# Design review: a nanobody against THEM4

Target, the acyl-coenzyme A thioesterase THEM4 from Clostridia: MRQSNNRCFGCGDANPIGLHMQFQQDGDFLCSEVVVGSEYEGYQGVVHGGIVSTLLDEIMANHLYALGYTVMTAELQVRFIHPVPAGETIRLSSRIRTINRHNLYEAEAWATLPDGRVAARGQAKMLPLK

Starting nanobody: QVQLQESGGGTVQPGGSLKLSCSAAPELYSRAKAMGWFRQAPGQEREFVAGINLTTGSTYYADSVKGRFTISRDNAMNAVYLQMNSVKAEDTAVYYCAAQLHFVGLDEEEFYDYWGQGTQVTVSS

A model of the two together, with the target as the first chain:
Amino acid sequence: MRQSNNRCFGCGDANPIGLHMQFQQDGDFLCSEVVVGSEYEGYQGVVHGGIVSTLLDEIMANHLYALGYTVMTAELQVRFIHPVPAGETIRLSSRIRTINRHNLYEAEAWATLPDGRVAARGQAKMLPLK
Amino acid sequence: QVQLQESGGGTVQPGGSLKLSCSAAPELYSRAKAMGWFRQAPGQEREFVAGINLTTGSTYYADSVKGRFTISRDNAMNAVYLQMNSVKAEDTAVYYCAAQLHFVGLDEEEFYDYWGQGTQVTVSS
């Protein structure tokens, strides 16, 4: 049933402190709605930027995994645009940009707040496991 | 042929009001997850004005228009509107309606799949 390690911090259902992301396909996008609780705050009421970065990385990696590619992140760039409030549902979306050009896979992702604005965006360069 | 068509543009005095309309083809409107308004002044990049999630009804506005403009919709008419109040000279632009088939977010033009031809709004005394 699992797409990855069931102890994965991002999507593992057996990880007691995990984010428990679940994914669905929507056209060219992979999407996930997630609530990040107060235990993952940076500043009071605000999700830690590292956790936002984990969400972005996780959805991009799982997008490639859903297409049959097992990859590791080689580079992750994150732009933080707005604070992500703890306890609110946020939408993660990912789109693949490049598959296997020079043994490189590229993806991008967005974290979107309930009002529809983008709070953070990520770009990743990923390498296949050889 | 035409999937989105704007109307209601024109000349308006500073401090005045204007209402823009965007009619969507029925099949596009039924599939769309969000619609939005963007604008482009001469020599500038197109910028976000307002957006609405057609599933949830949530709305979002650029800071430059918040409190002055209101986006709304009419599902029976397959339309969205932009009520522009307290207009300023900097609101002069071509206004474009746009629609998304797969929701990502409201405020980036790269998320929108369909675009109208645009309608001119000119704010002058």
């Amino acid at each position: 049933m699992r797409q990855s390690n069931n102890r994965c911090f991002g999507c593992g259902d057996a990880n007691p402190i995990g984010l428990h992301m679940q994914f669905q396909q929507d056209g060219d996008f992979l999407c996930s709605e997630v609530v990040v609780g107060s235990e993952y705050e940076g500043y009071q009421g605000v999700v830690h930027g590292g956790i936002v970065s984990t969400l972005l990385d996780e959805i991009m990696a799982n997008h490639l995994y859903a297409l049959g590619y097992t990859v590791m992140t080689a580079e992750l760039q994150v732009r933080f645009i707005h604070p992500v409030p703890a306890g609110e549902t946020i939408r993660l979306s990912s789109r693949i940009r490049t598959i296997n050009r020079h043994n490189l896979y590229e993806a991008e992702a967005w974290a979107t707040l309930p009002d529809g604005r983008v709070a953070a965006r990520g770009q990743a360069k990923m390498l296949p496991l050889k | 042929q035409v999937q989105l068509q704007e109307s209601g543009g024109g000349t308006v005095q500073p401090g005045g009001s204007l209402k823009l309309s965007c009619s969507a083809a029925p099949e596009l409107y039924s599939r769309a997850k969000a619609m939005g308004w963007f604008r482009q002044a001469p020599g500038q990049e197109r910028e976000f004005v307002a957006g609405i999630n057609l599933t949830t009804g949530s709305t979002y506005y650029a800071d430059s228009v918040k409190g002055r403009f209101t986006i709304s919709r009419d599902n029976a008419m397959n339309a969205v509107y932009l009520q522009m109040n307290s207009v300023k000279a900097e609101d002069t632009a071509v206004y474009y309606c746009a629609a998304q088939l797969h929701f990502v977010g409201l405020d980036e033009e790269e998320f929108y799949d369909y675009w109208g031809q645009g309608t001119q709004v000119t704010v002058s005394s």

The site comprised a patch of target strands bearing Asp26, Phe29, Arg91, Ser93, Arg95, Glu108, Trp110, Thr112 and Arg121, plus the loop from Pro114 to Val118. The starting binder reached it mainly through CDR3 residues between His102 and Phe111, with Tyr60 contributing from CDR2. Residues are numbered sequentially along each chain, not by an antibody scheme.

All structures, and the effect of every mutation, were computed rather than measured. Each variant was built on and compared with the baseline, the best design up to that point.

## 1. Binder positions 60 and 105

With arginine in place of Tyr60 and leucine in place of Gly105, the variant underperformed severely in silico. Tyr60 had rested against the target's Asp115 and Arg117, while Gly105 had only grazed its Thr112 and Gly116. The variant had no reliable binding arrangement, so its contacts could not be read. Leucine may have needed room that glycine did not, but the two mutations could not be separated.

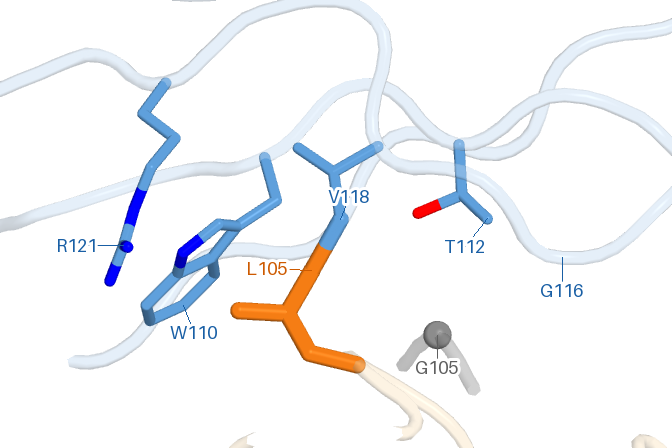
Leucine in place of Gly105 near target Trp110, Thr112, Gly116 and Val118, with the old side chain gray, the new one orange and target residues blue. Dashes in these pictures mark polar contacts in a single prediction; the text counts only contacts that most of the models share.

## 2. Binder positions 103 and 110

Tyrosine in place of Phe103, together with lysine in place of Glu110, outperformed the baseline in silico. Tyrosine kept phenylalanine's backbone hydrogen bond and packing with the target's Arg91. The binder's Glu110 had formed a salt bridge with target Arg121 and a hydrogen bond with target Trp110, but sat near the like-charged target Glu108. Lysine gave up both bonds, paired with that glutamate and lay against the tryptophan. The binder's own Glu108 also gained contact with target Val118.

Turning a repulsion into an attraction was a plausible source of the gain, although neither mutation was tested alone. Both were carried forward.

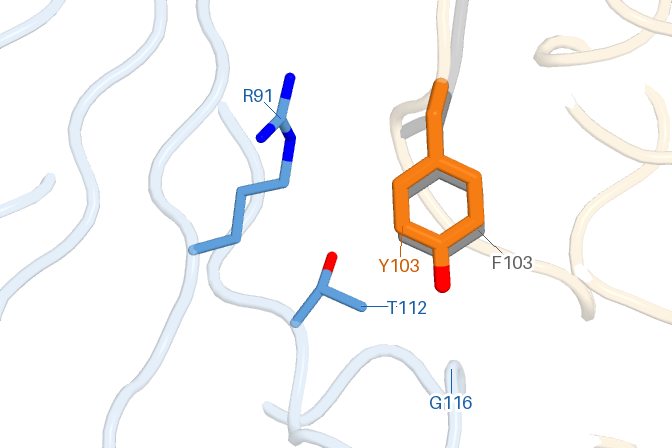
Tyrosine in place of Phe103, with target Arg91, Thr112 and Gly116.

## 3. Binder positions 105 and 107

Arginine in place of Gly105 and glutamate in place of Asp107 produced a variant that underperformed by a wide margin in silico. Asp107 had leaned on the target's Arg117 and hydrogen-bonded to the backbone of its Val118. The variant's placement was too uncertain to show what survived. A longer acid might have disturbed that bond, or arginine might have crowded the neighboring target loop.

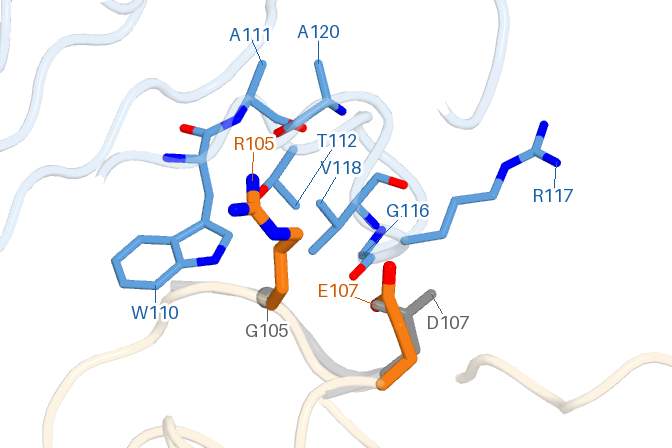
Arginine in place of Gly105 and glutamate in place of Asp107, laid onto the earlier pose beside target Thr112, Gly116, Arg117 and Val118.

## 4. Binder positions 102 and 105

This variant carried lysine in place of His102 and phenylalanine in place of Gly105, and it underperformed heavily in silico. His102 had hydrogen-bonded to the target's Asp26 and nestled against that residue, Gly27 and Phe29. Lysine could in principle pair with an aspartate, but no trustworthy complex emerged to show this. Bulk at position 105 was again a suspect.

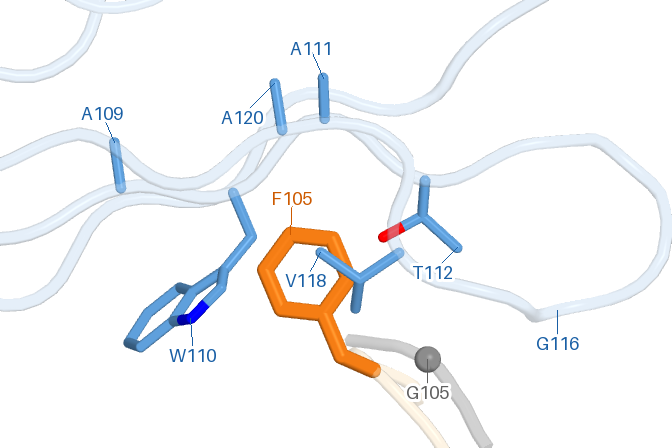
Phenylalanine in place of Gly105, laid onto the earlier pose near target Trp110, Thr112, Gly116 and Val118.

## 5. Binder positions 60 and 106

Given arginine in place of Tyr60 and isoleucine in place of Leu106, the design underperformed in silico. Arginine formed a salt bridge with the target's Asp115, but also brought its positive charge up against target Arg117. Isoleucine preserved leucine's packing and backbone-to-backbone hydrogen bond with target Gly116. Elsewhere, the binder's Asp107 lost its hold on target Arg117 and Val118, His102 left target Gly27, and Lys110 came near the like-charged target Arg121.

The new salt bridge apparently did not repay these costs. Still, Arg60 was compatible with a defined complex here, which pointed toward Leu105 as the greater problem in variant 1.

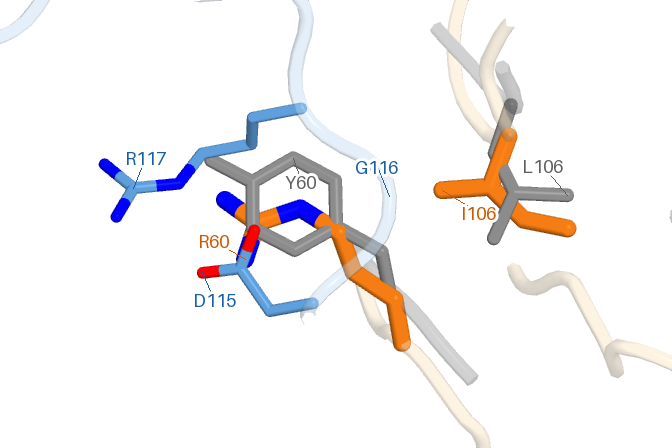
Arginine in place of Tyr60 and isoleucine in place of Leu106, with target Asp115, Gly116 and Arg117.

## 6. Binder positions 59 and 105

Asparagine in place of Thr59, combined with tyrosine in place of Gly105, underperformed drastically in silico, and the binder could not be placed with confidence. Thr59, in CDR2, had merely brushed the target's Asp115, leaving little direct contact to lose. The likelier cause was the large ring at position 105, where glycine may have let CDR3 lie close to the target or adopt a bend that other residues resist.

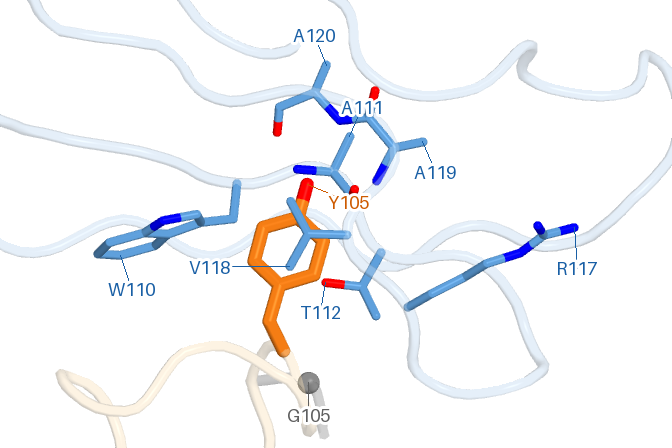
Tyrosine in place of Gly105, laid onto the earlier pose among target Trp110, Thr112, Arg117 and Val118.

## 7. Binder position 111

A single mutation, isoleucine in place of Phe111, outperformed the baseline in silico. Phenylalanine had touched the target's Trp110 and Val118, whereas isoleucine kept only the tryptophan. Next door, the backbone of the binder's Lys110 gained a hydrogen bond to target Arg95, though the lysine left the tryptophan and approached the like-charged target Arg97. The smaller hydrophobic side chain may have let this end of CDR3 settle more favorably. Ile111 joined the baseline.

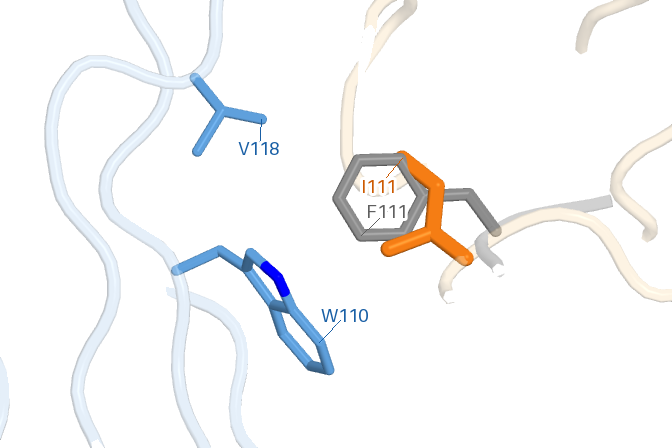
Isoleucine in place of Phe111, with target Trp110 and Val118.

## 8. Binder position 60

Phenylalanine in place of Tyr60 performed about level with the baseline in silico. The ring lay against the target's Asp115 and Arg117 as before, suggesting that the hydroxyl contributed little. Tyr60 was retained.

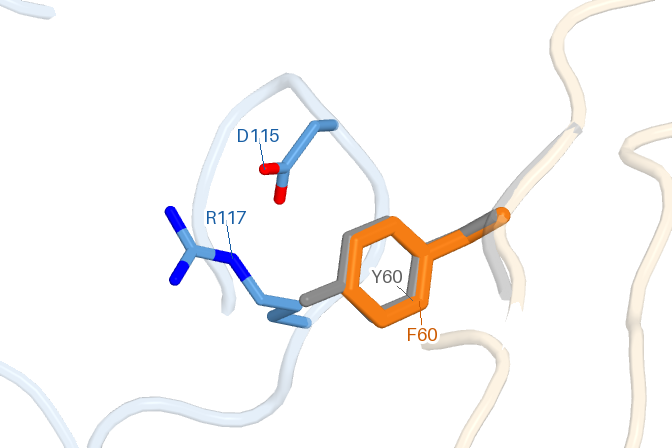
Phenylalanine in place of Tyr60, with target Asp115 and Arg117.

## 9. Binder positions 103 and 107

With histidine in place of Tyr103 and serine in place of Asp107, the variant underperformed sharply in silico. Histidine kept the backbone hydrogen bond to the target's Arg91 but no longer packed against it. Serine lost aspartate's contacts with target Arg117 and Val118 and only skimmed Gly116. The binder's Lys110 also lost its bond to target Arg95 and drew away from Arg97. With several attachments weakened together, no single loss could be blamed.

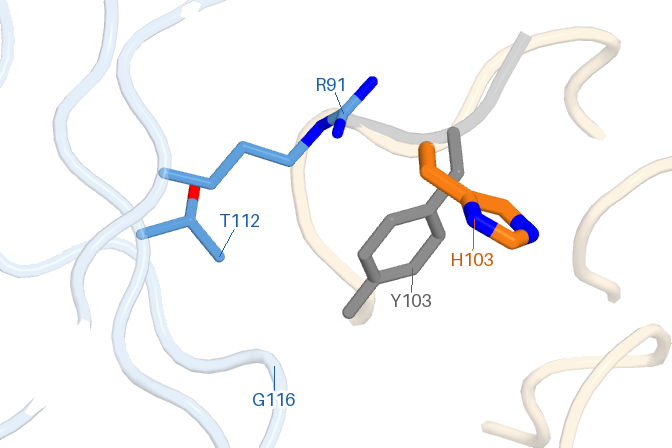
Histidine in place of Tyr103, with target Arg91, Thr112 and Gly116.

## 10. Binder positions 105 and 110

The pairing of leucine in place of Gly105 with asparagine in place of Lys110 underperformed greatly in silico and yielded no dependable structure of the complex. Neutral asparagine could not reproduce lysine's salt bridge with the target's Glu108. However, the result also matched every earlier replacement of Gly105, so it said little about asparagine itself.

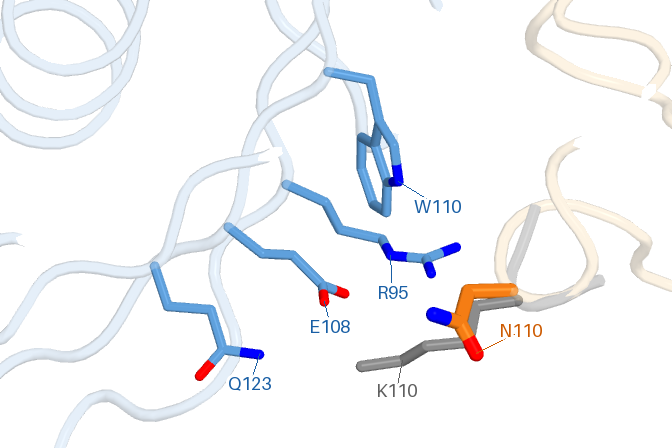
Asparagine in place of Lys110, laid onto the earlier pose with target Arg95, Glu108 and Trp110.

## 11. Binder positions 106 and 111

Methionine in place of Leu106 and valine in place of Ile111 left performance in silico essentially unchanged. Methionine maintained the packing and backbone hydrogen bond with the target's Gly116, as isoleucine had, consistent with a contact that depended largely on the main chain. Valine stayed against target Trp110 and added target Phe29. That brought no net gain in this pair, and neither mutation was adopted.

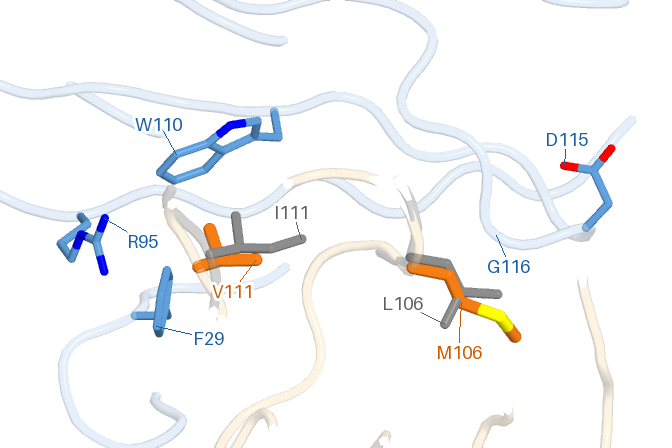
Methionine in place of Leu106 and valine in place of Ile111, with target Phe29, Trp110 and Gly116.

## 12. Binder position 103

On its own, histidine in place of Tyr103 underperformed severely in silico. The backbone bond to the target's Arg91 again survived while the packing disappeared. The binder's Asp107 also slipped off target Arg117, and Lys110 returned to target Trp110, away from Arg97.

Histidine was thus enough for a loss like that in variant 9. Its smaller, more polar ring probably covered the arginine less well than a six-membered ring did.

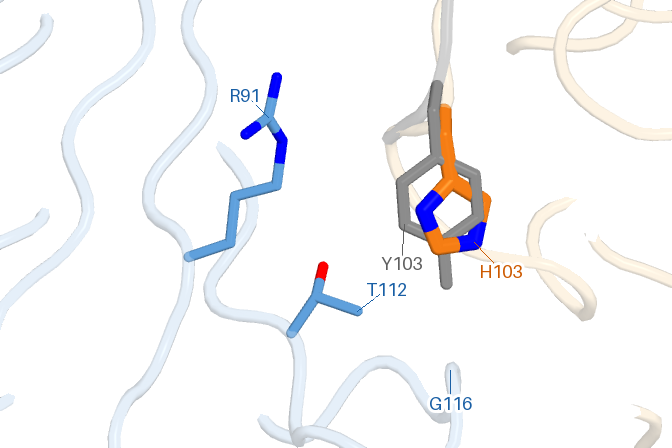
Histidine in place of Tyr103, with target Arg91, Thr112 and Gly116.

## 13. Binder positions 59 and 111

Isoleucine in place of Thr59, alongside valine in place of Ile111, outperformed the baseline in silico. Threonine had made no steady target contact in this baseline, and isoleucine only grazed the target's Asp115. Valine again reached both target Phe29 and Trp110, and the binder's Lys110 regained contact with that tryptophan.

Fuller coverage of the aromatic patch may have helped, but valine had given no gain when paired with Met106. The contacts did not settle whether Ile59 helped here or Met106 had masked a benefit there. Both new mutations were carried forward.

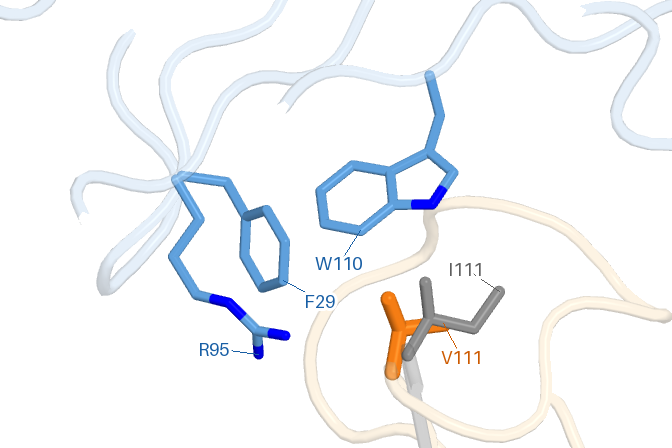
Valine in place of Ile111, with target Phe29, Arg95 and Trp110.

## 14. Binder positions 103 and 104

A variant with asparagine in place of Tyr103 and leucine in place of Val104 underperformed by a large margin in silico, leaving its position on the target unresolved. Val104 had fitted among the target's Phe29, Ser93 and Trp110, with its backbone hydrogen-bonded to Thr112. Leucine may have overfilled that space, but losing the ring against target Arg91 could have been sufficient.

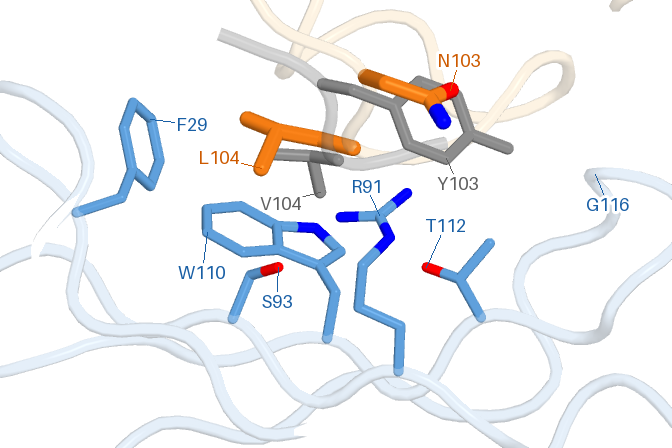
Asparagine in place of Tyr103 and leucine in place of Val104, with target Phe29, Arg91, Ser93, Trp110 and Thr112.

## 15. Binder position 107

Leucine in place of Asp107 underperformed in silico. It still rested on the target's Arg117, but its hydrocarbon side chain could not make aspartate's hydrogen bond to the backbone of target Val118. The binder's Lys110 lost its bond to target Arg95, while the binder's Glu108 gained one to target Trp110. Packing alone seemed insufficient beside this loop.

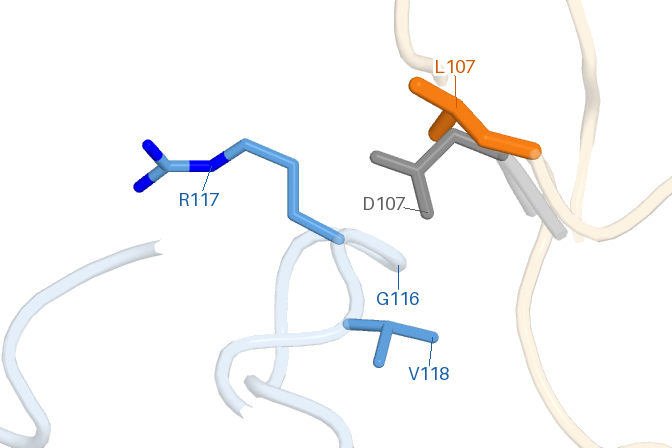
Leucine in place of Asp107, with target Gly116, Arg117 and Val118.

## 16. Binder positions 103 and 107

With isoleucine in place of Tyr103 and asparagine in place of Asp107, the design underperformed heavily in silico. Isoleucine made only glancing contact with the target's Asp26 and Arg91, losing both the packing and the backbone bond to the arginine. Asparagine preserved aspartate's contacts with target Arg117 and Val118. This implicated position 103, although a cost from removing the charge at 107 could not be excluded.

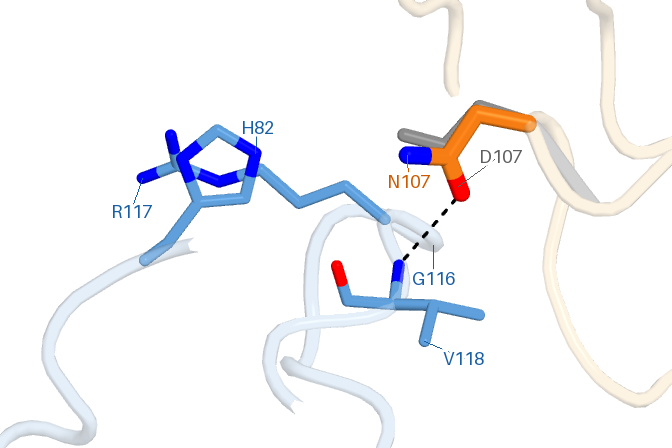
Asparagine in place of Asp107, with target Gly116, Arg117 and Val118.

## The best design and what the target favors

Variant 13 was the best overall: QVQLQESGGGTVQPGGSLKLSCSAAPELYSRAKAMGWFRQAPGQEREFVAGINLTTGSIYYADSVKGRFTISRDNAMNAVYLQMNSVKAEDTAVYYCAAQLHYVGLDEEKVYDYWGQGTQVTVSS

It carried isoleucine in place of Thr59, tyrosine in place of Phe103, lysine in place of Glu110 and valine in place of Phe111. It far outperformed the starting nanobody in silico, with a confidently predicted interface.

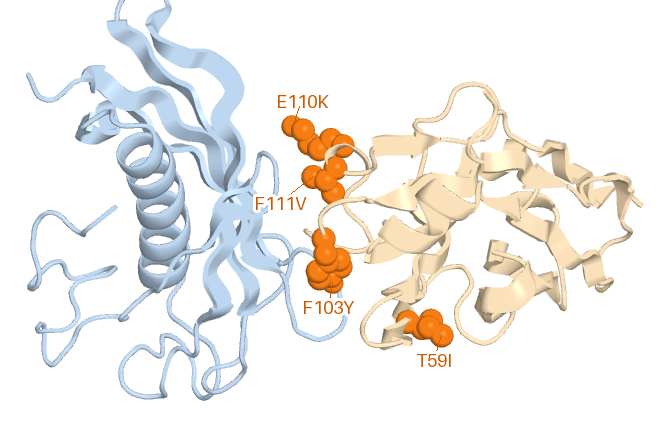
The whole final complex, with the target pale blue, the binder pale orange and side chains that differ from the start as orange spheres.

The predictions favored an interface carried by CDR3, with a six-membered aromatic ring, best represented by Tyr103, against the target's Arg91. They favored aspartate at binder position 107 to bond with the backbone of target Val118, and a compact aliphatic residue at 111 against target Trp110. Lysine at binder position 110 complemented target Glu108, while the binder's own Glu108 paired with target Arg121 in the final model.

The binder's His102 at target Asp26 and its Val104 among target Phe29, Ser93 and Trp110 persisted, though neither was tested alone. Binder position 106 appeared to accept leucine or methionine while its backbone held target Gly116, and position 60 accepted either tyrosine or phenylalanine.

The predictions argued against histidine or nonaromatic residues at binder position 103, leucine at 107 and, less certainly, arginine at 60. They also favored keeping Gly105. Every variant that replaced it, always with a large residue and alongside a second mutation, lost a well-defined complex, so its faint contacts were probably a poor guide to its importance.